The starting design is a 77-residue helical minibinder that lays its first helix across a helix and a neighbouring strand of its target, a Bola-like protein from rosids. All structures and effects on binding described here come from computation, not from experiment.

Target sequence: MASRAAIAMLSRAQRIKSNLQSALEASLLEIEDVSHQHASHAAVRASGSDGETHFNVKIVSTKFEGKSLVNRHRMVYDALADELQSGLHALSIVAKTPQEIAKK

Starting binder sequence: DEEEELKELIDYLLFLAYRIERAEEEGEDEEVIEELFEEFEEYFVIFMELVKENGPEDELVKELREEFMEFLLRRFR

Folding the sequences together gives this model.
Amino acid sequence: MASRAAIAMLSRAQRIKSNLQSALEASLLEIEDVSHQHASHAAVRASGSDGETHFNVKIVSTKFEGKSLVNRHRMVYDALADELQSGLHALSIVAKTPQEIAKK
Amino acid sequence: DEEEELKELIDYLLFLAYRIERAEEEGEDEEVIEELFEEFEEYFVIFMELVKENGPEDELVKELREEFMEFLLRRFR
């Protein structure tokens, strides 16, 4: 497990990756910052936090076995609760098991 | 791109549901919780319209519609 001090110096994208790997033991984890695609909307809202607010997350984990889409989303949100309270506004989540990825 | 639009709506509704549950747990002002429910209802109407236009529902969409409806109805208890 990475030290708390090292995690605190990471970008949000790196913290999301660390948190999801730790909580969900991901075998595949792809994180894309897409905040730039939503910048015009953020400007309309006039928020003070306009960077690192929107991410696409693709995560593959055996912990999703037997879990519904709703439960998989909740598992991701629980792992990222601190980020959601500190500026993460939205996630687009693709949460799969290794078997689901291999089947395709 | 209707599939991507539907996915975005589902993701956002799930996010709002999570936000509301956290707000209730943390004892936030009723006005904040009310605003979140109003936004959830607005997006749920859009979700229902999009689902209606796509014809037969698959099992995942049926489950989500029922869970979102049940979540929204909690507001009136």
């Amino acid at each position: 497990m990475a030290s708390r001090a090292a995690i605190a110096m990471l970008s949000r994208a790196q913290r999301i990756k660390s948190n999801l790997q730790s909580a969900l033991e991901a075998s595949l984890l792809e994180i894309e910052d897409v905040s730039h695609q939503h910048a015009s909307h953020a400007a309309v809202r006039a928020s003070g936090s306009d960077g690192e607010t929107h991410f696409n997350v693709k995560i593959v984990s055996t912990k999703f076995e037997g879990k519904s889409l709703v439960n998989r989303h909740r598992m991701v949100y629980d792992a990222l609760a601190d980020e959601l309270q500190s500026g993460l506004h939205a996630l687009s989540i693709v949460a799969k098991t290794p078997q689901e990825i291999a089947k395709k | 791109d209707e599939e991507e639009e539907l996915k975005e709506l589902i993701d956002y509704l799930l996010f709002l549901a999570y936000r509301i549950e956290r707000a209730e747990e943390e004892g936030e002002d009723e006005e904040v919780i009310e605003e979140l429910f109003e936004e959830f209802e607005e997006y749920f109407v859009i979700f229902m319209e999009l689902v209606k236009e796509n014809g037969p529902e698959d099992e995942l969409v049926k489950e989500l519609r029922e869970e979102f409806m049940e979540f929204l109805l909690r507001r009136f208890r």

On binder helix 1, K7 hydrogen-bonds to the backbone of target I93, while D11 bonds to target H73 and S92 and, through its own backbone, to Y77. Binder L14 rests against target V70 and H73, binder F15 and Y18 both lie against target Y77 and L84, and binder E21 forms a salt bridge with target R74. From binder helix 3, L60 and L64 cover target L69. This design is the first reference, the best so far, from which a candidate is made and against which it is judged. Substitutions always refer to the binder.

The first candidate carries Y18W, replacing the tyrosine that meets target Y77 and L84. Predicted affinity increases, and this becomes the reference. The tryptophan keeps those contacts, extends to target R74 and A81, and hydrogen-bonds to D78. Its larger ring system probably covers more of the target helix while offering an NH to the carboxylate.

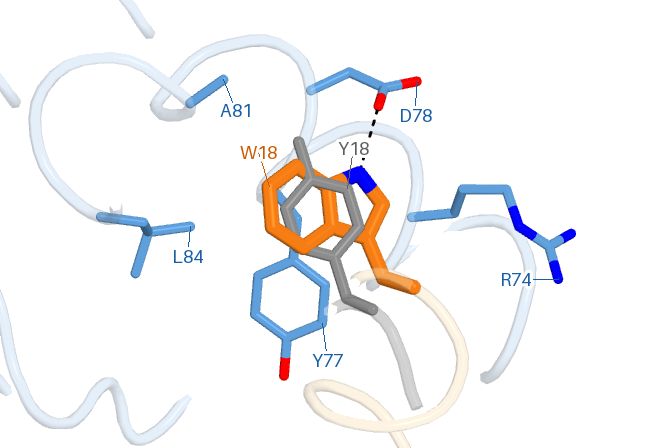
Y18W beside target R74, Y77, D78, A81 and L84, with the old side chain gray, the new one orange and target residues blue. The close-ups each come from a single predicted structure, whose polar contacts are dashed; the text follows the consensus of the predictions, so the two can differ.

D11Q lengthens and neutralizes the aspartate that bonds to target H73 and, by its backbone, to Y77. The modelled interface deteriorates sharply. The binder cannot be placed reliably, so there are no new contacts to read, but the site may need a short, charged hydrogen-bond acceptor.

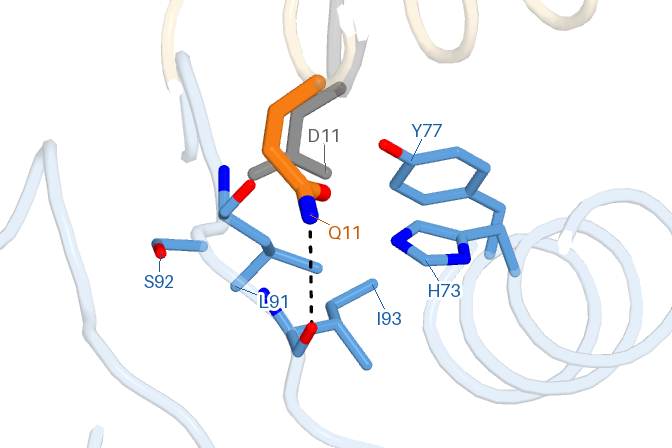
D11Q with target H73, Y77, L91, S92 and I93.

E21N, L60D and E67L come together, altering the salt bridge to target R74 and the helix 3 contacts with target L69 and V70, respectively. Predicted affinity is about the same, and the reference stays. N21 and D60 have no lasting partner, and L67 only grazes V70. Binder L14 also loses a contact with target L69, and binder W18 with target R74. These interactions seem dispensable, although opposing effects could cancel.

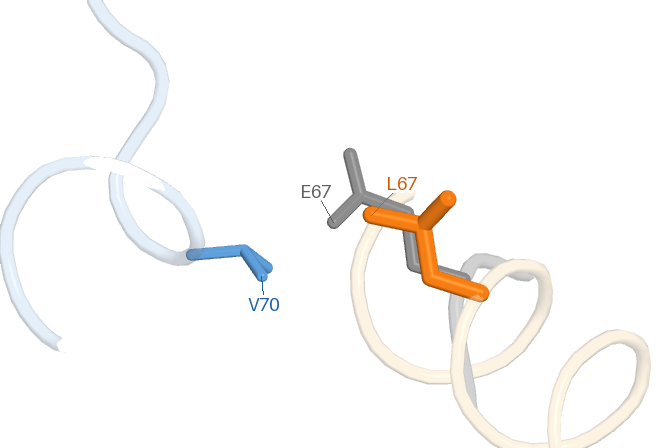
E67L next to target V70.

L64H puts a histidine in place of a helix 3 leucine that leans on target L69. Predicted affinity decreases greatly, and no dependable binding arrangement emerges. A polar ring is probably a poor substitute in a leucine-to-leucine contact, and it might also disturb the binder's own packing.

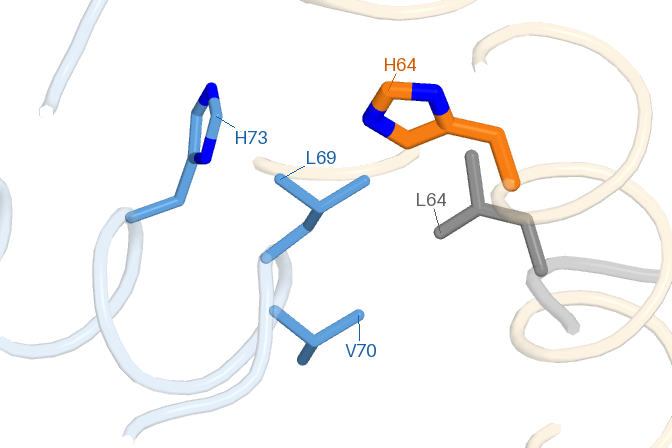
L64H near target L69, V70 and H73.

E67R reverses the charge of the helix 3 residue lying against target V70. The modelled interface holds roughly steady, and the substitution is not kept. Arginine still touches V70, though binder L14 and W18 again lose target L69 and R74, respectively. Contact with a valine presumably uses the side chain's carbon stem, leaving charge unimportant.

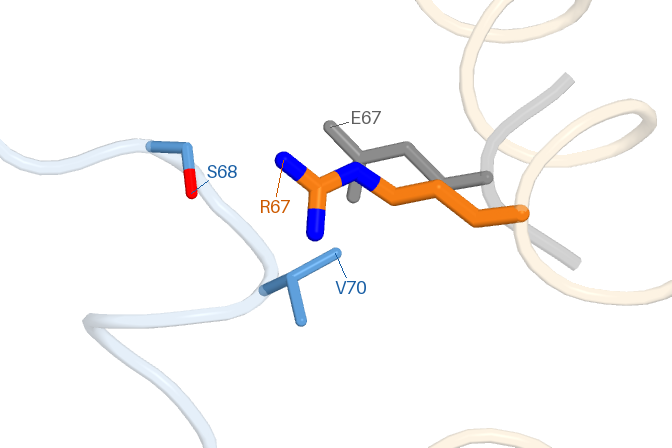
E67R with target S68 and V70.

Back on helix 1, R22K changes an arginine that only brushes target D78, A81 and Q85. There is no appreciable shift in predicted affinity, so R22 remains. The lysine does form a salt bridge with D78, but such a pair at the edge of an interface may gain little over contact with water.

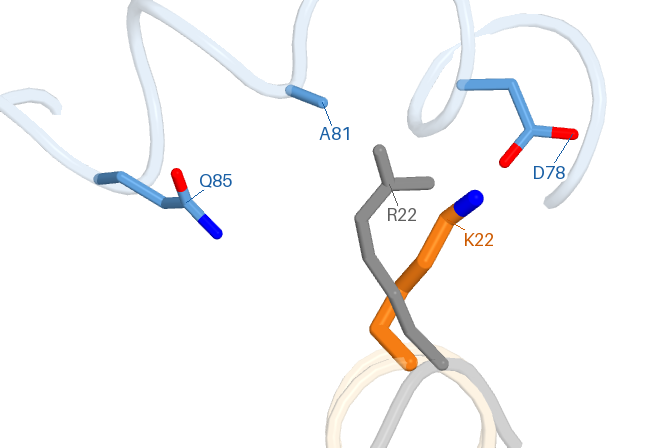
R22K alongside target D78, A81 and Q85.

D11L gives the aspartate bonded to target H73 and Y77 a nonpolar replacement of similar shape. The result is a large decrease in predicted affinity, with no trustworthy placement of the binder. Leucine's side chain cannot hydrogen-bond, which suggests that filling this space is not enough.

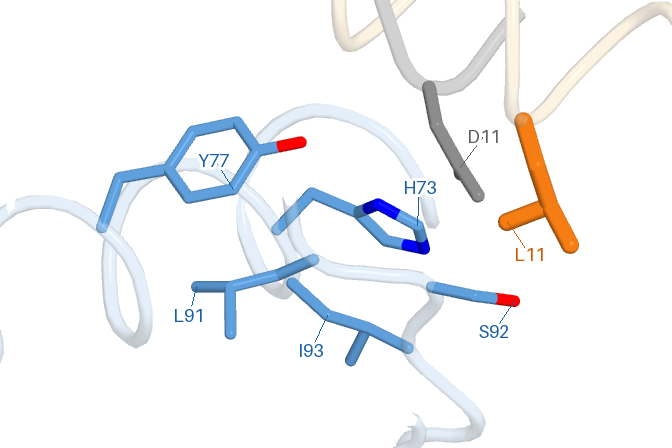
D11L among target H73, Y77, L91, S92 and I93.

Another candidate combines D11Q, R22K and E49R. In the reference, D11 bonds to target H73 and Y77, R22 skims target D78, A81 and Q85, and E49 on helix 2 has no regular target partner. The modelled interface deteriorates. Q11 bonds to Y77 and lies against target L91 and S92 but lacks the H73 bond, while K22 and R49 make no lasting contact. Target Y77 gains binder L14 and loses binder F15, and L14 leaves target L69. The missing H73 bond is a plausible cause, though it is unclear why the setback is milder than with D11Q alone.

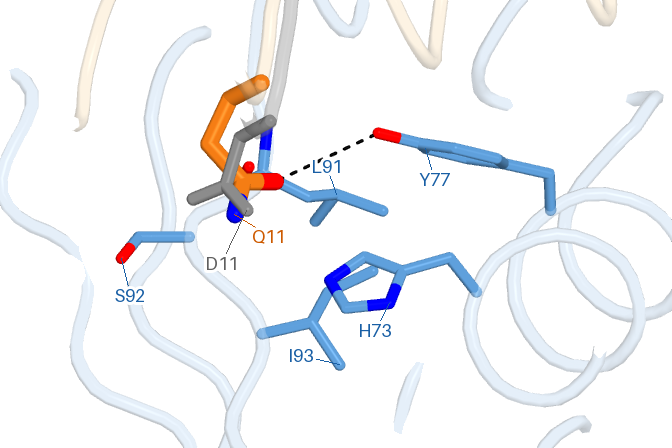
D11Q from the combined candidate, with target H73, Y77, L91, S92 and I93.

F15H exchanges the helix 1 phenyl ring that sits against target Y77 and L84 for an imidazole. Predicted affinity decreases steeply, and the binder's position becomes uncertain. This patch probably needs a hydrophobic partner, and histidine brings polar atoms that are costly to bury.

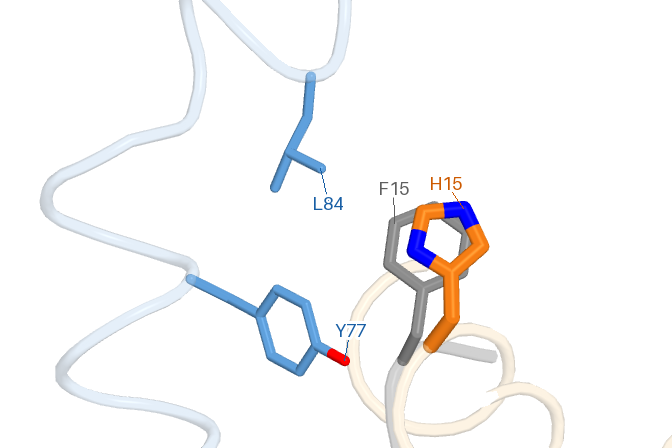
F15H facing target Y77 and L84.

E26N alters a helix 1 glutamate with no persistent target contact. The modelled interface is essentially unchanged, as is the reference. Asparagine finds no partner either, consistent with a position outside the binding surface.

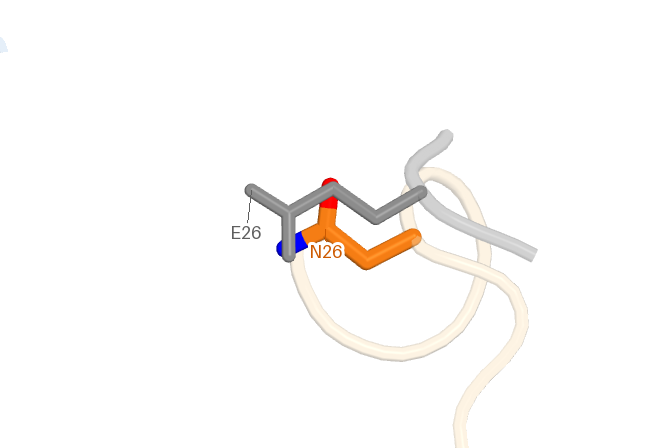
E26N, with no target residue near enough to draw.

W18R replaces the tryptophan that spans target R74, Y77, A81 and L84 and bonds to D78. A severe deterioration of the modelled interface follows, leaving no reliable structure to inspect. Arginine could in principle pair with D78, but it probably cannot replace the broad aromatic surface and may be repelled by R74.

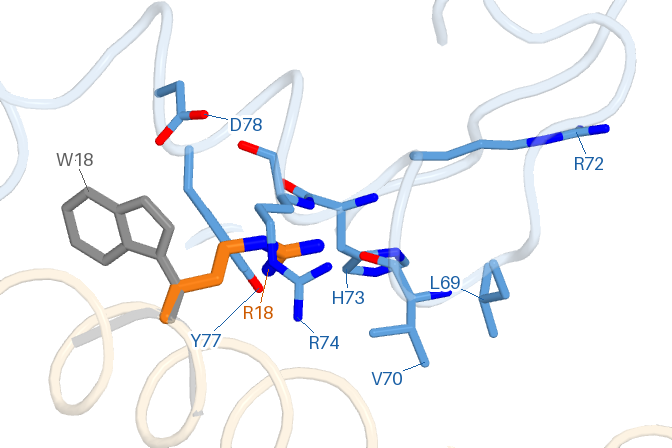
W18R superimposed on the reference pose, with target residues including H73, R74, Y77 and D78.

F15L, R22E and E59D are made together. F15 contacts target Y77 and L84, R22 lightly touches target D78, A81 and Q85, and E59 on helix 3 has no stable contact. Predicted affinity increases greatly, and all three pass into the new reference. L15 retains the hydrophobic contacts and adds a hydrogen bond from its backbone to Y77. Binder D11 and R19 gain bonds to the backbones of target I93 and L84, respectively, and binder Y12 meets target A90, while binder L14 and L60 let go of target L69. E22 sits near the like-charged D78, and D59 engages nothing. The smaller leucine may let helix 1 settle closer to the target strand, but no substitution here is tested alone.

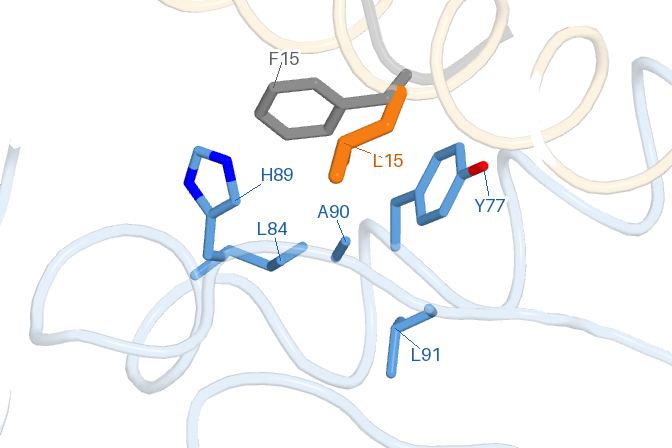
F15L with target Y77, L84, H89, A90 and L91.

D1S changes the binder's N-terminal residue, which has no sustained contact with the target. The modelled interface improves, and S1 joins the reference. Serine makes no sustained contact either, so the contacts do not explain the gain.

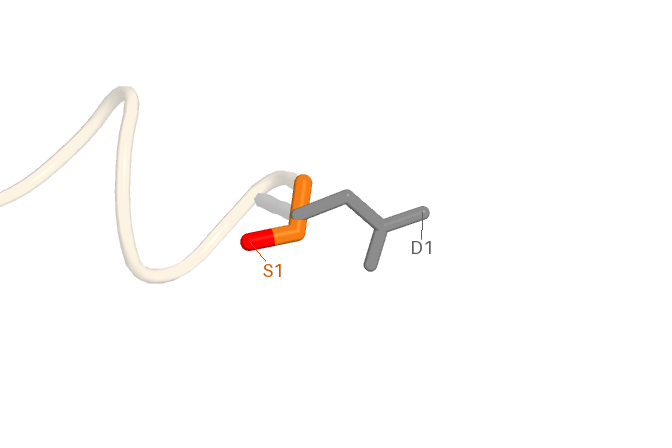
D1S, with no target residue close enough to show.

D11Q is now made in this reference, where the aspartate bonds to the backbone of target I93 as well as to H73 and Y77. Predicted affinity decreases by a wide margin. Glutamine keeps the Y77 and I93 bonds and touches target S92, but meets H73 without a hydrogen bond. The bonds from binder K7 to I93 and binder L15 to Y77 also vanish. The longer, neutral side chain seems to upset the surrounding network.

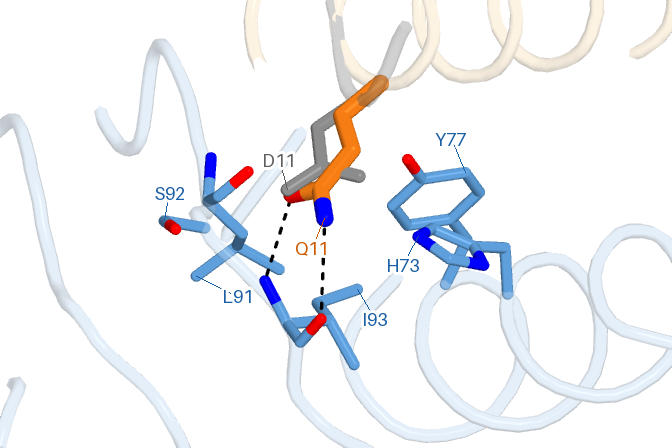
D11Q in the L15-containing binder, beside target H73, Y77, L91, S92 and I93.

The next candidate joins D11Q with L14I and E67R. Besides the D11 network, this affects the leucine against target V70 and H73 and a glutamate now just grazing V70. The modelled interface deteriorates greatly, and no credible pose is found. D11Q alone does comparable harm, so little can be inferred about its companions.

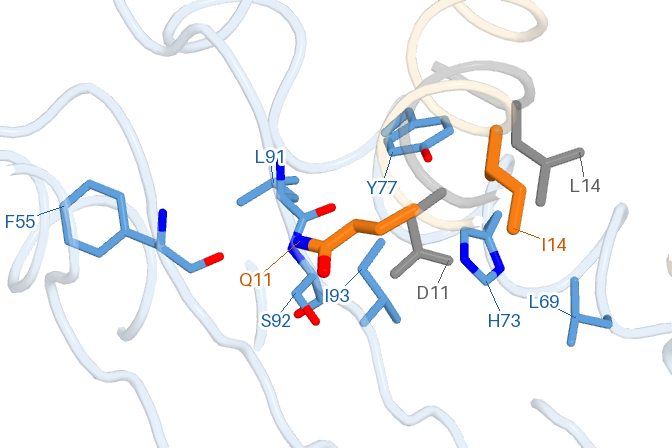
D11Q and L14I overlaid on the reference pose, with target residues including L69, H73, Y77 and I93.

L14I, A17D and P56S change that same leucine at target V70 and H73, plus a helix 1 alanine and a loop proline that lack regular target contacts. Predicted affinity decreases, and none is kept. I14 additionally reaches target Y77, D17 forms a salt bridge with target R74, and S56 stays unengaged. Binder D11, L15 and F71 gain packing with target H73, A90 and V70, respectively, but L15 loses its backbone bond to Y77. That loss, or the weaker helix preference of isoleucine and aspartate, may outweigh the added contacts, though the individual effects cannot be separated.

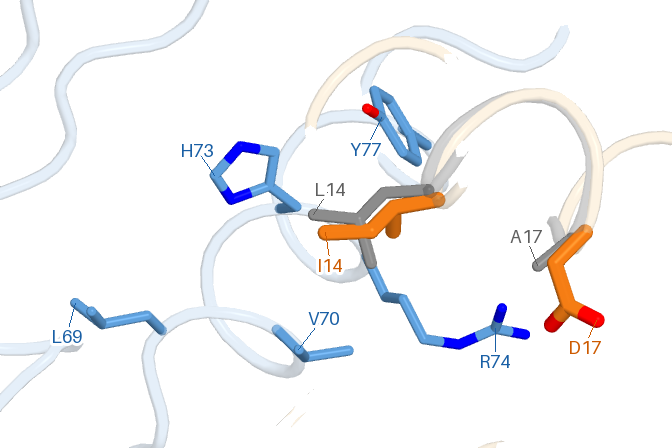
L14I and A17D with target L69, V70, H73, R74 and Y77.

The best design overall carries D1S, F15L, Y18W, R22E and E59D, and its predicted affinity is far above that of the start, with a confidently modelled interface.

Final binder sequence: SEEEELKELIDYLLLLAWRIEEAEEEGEDEEVIEELFEEFEEYFVIFMELVKENGPEDDLVKELREEFMEFLLRRFR

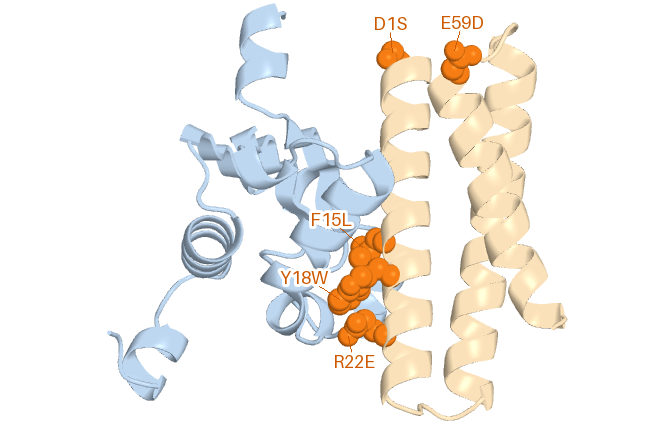
The final complex, with the target pale blue, the binder pale orange and side chains that differ from the start as orange spheres.

For this target, the predictions favor a helix that combines hydrophobic packing with well-placed hydrogen bonds. Target Y77 and L84 are best served by tryptophan at binder position 18, which also bonds to target D78, and a nonpolar residue at 15, leucine in the best design. Binder position 11 calls for aspartate facing target H73. Around these, binder L14 covers target V70 and H73, binder Y12 engages target H89 and A90, and binder K7 and R19 bond to the target backbone, at I93 and at L84, L88 and H89, respectively. Leucine is worth keeping at binder position 64. The predictions disfavor glutamine or leucine at 11, histidine at 15 or 64, and arginine at 18, and they show no clear reward for adding salt bridges to target R74 or D78.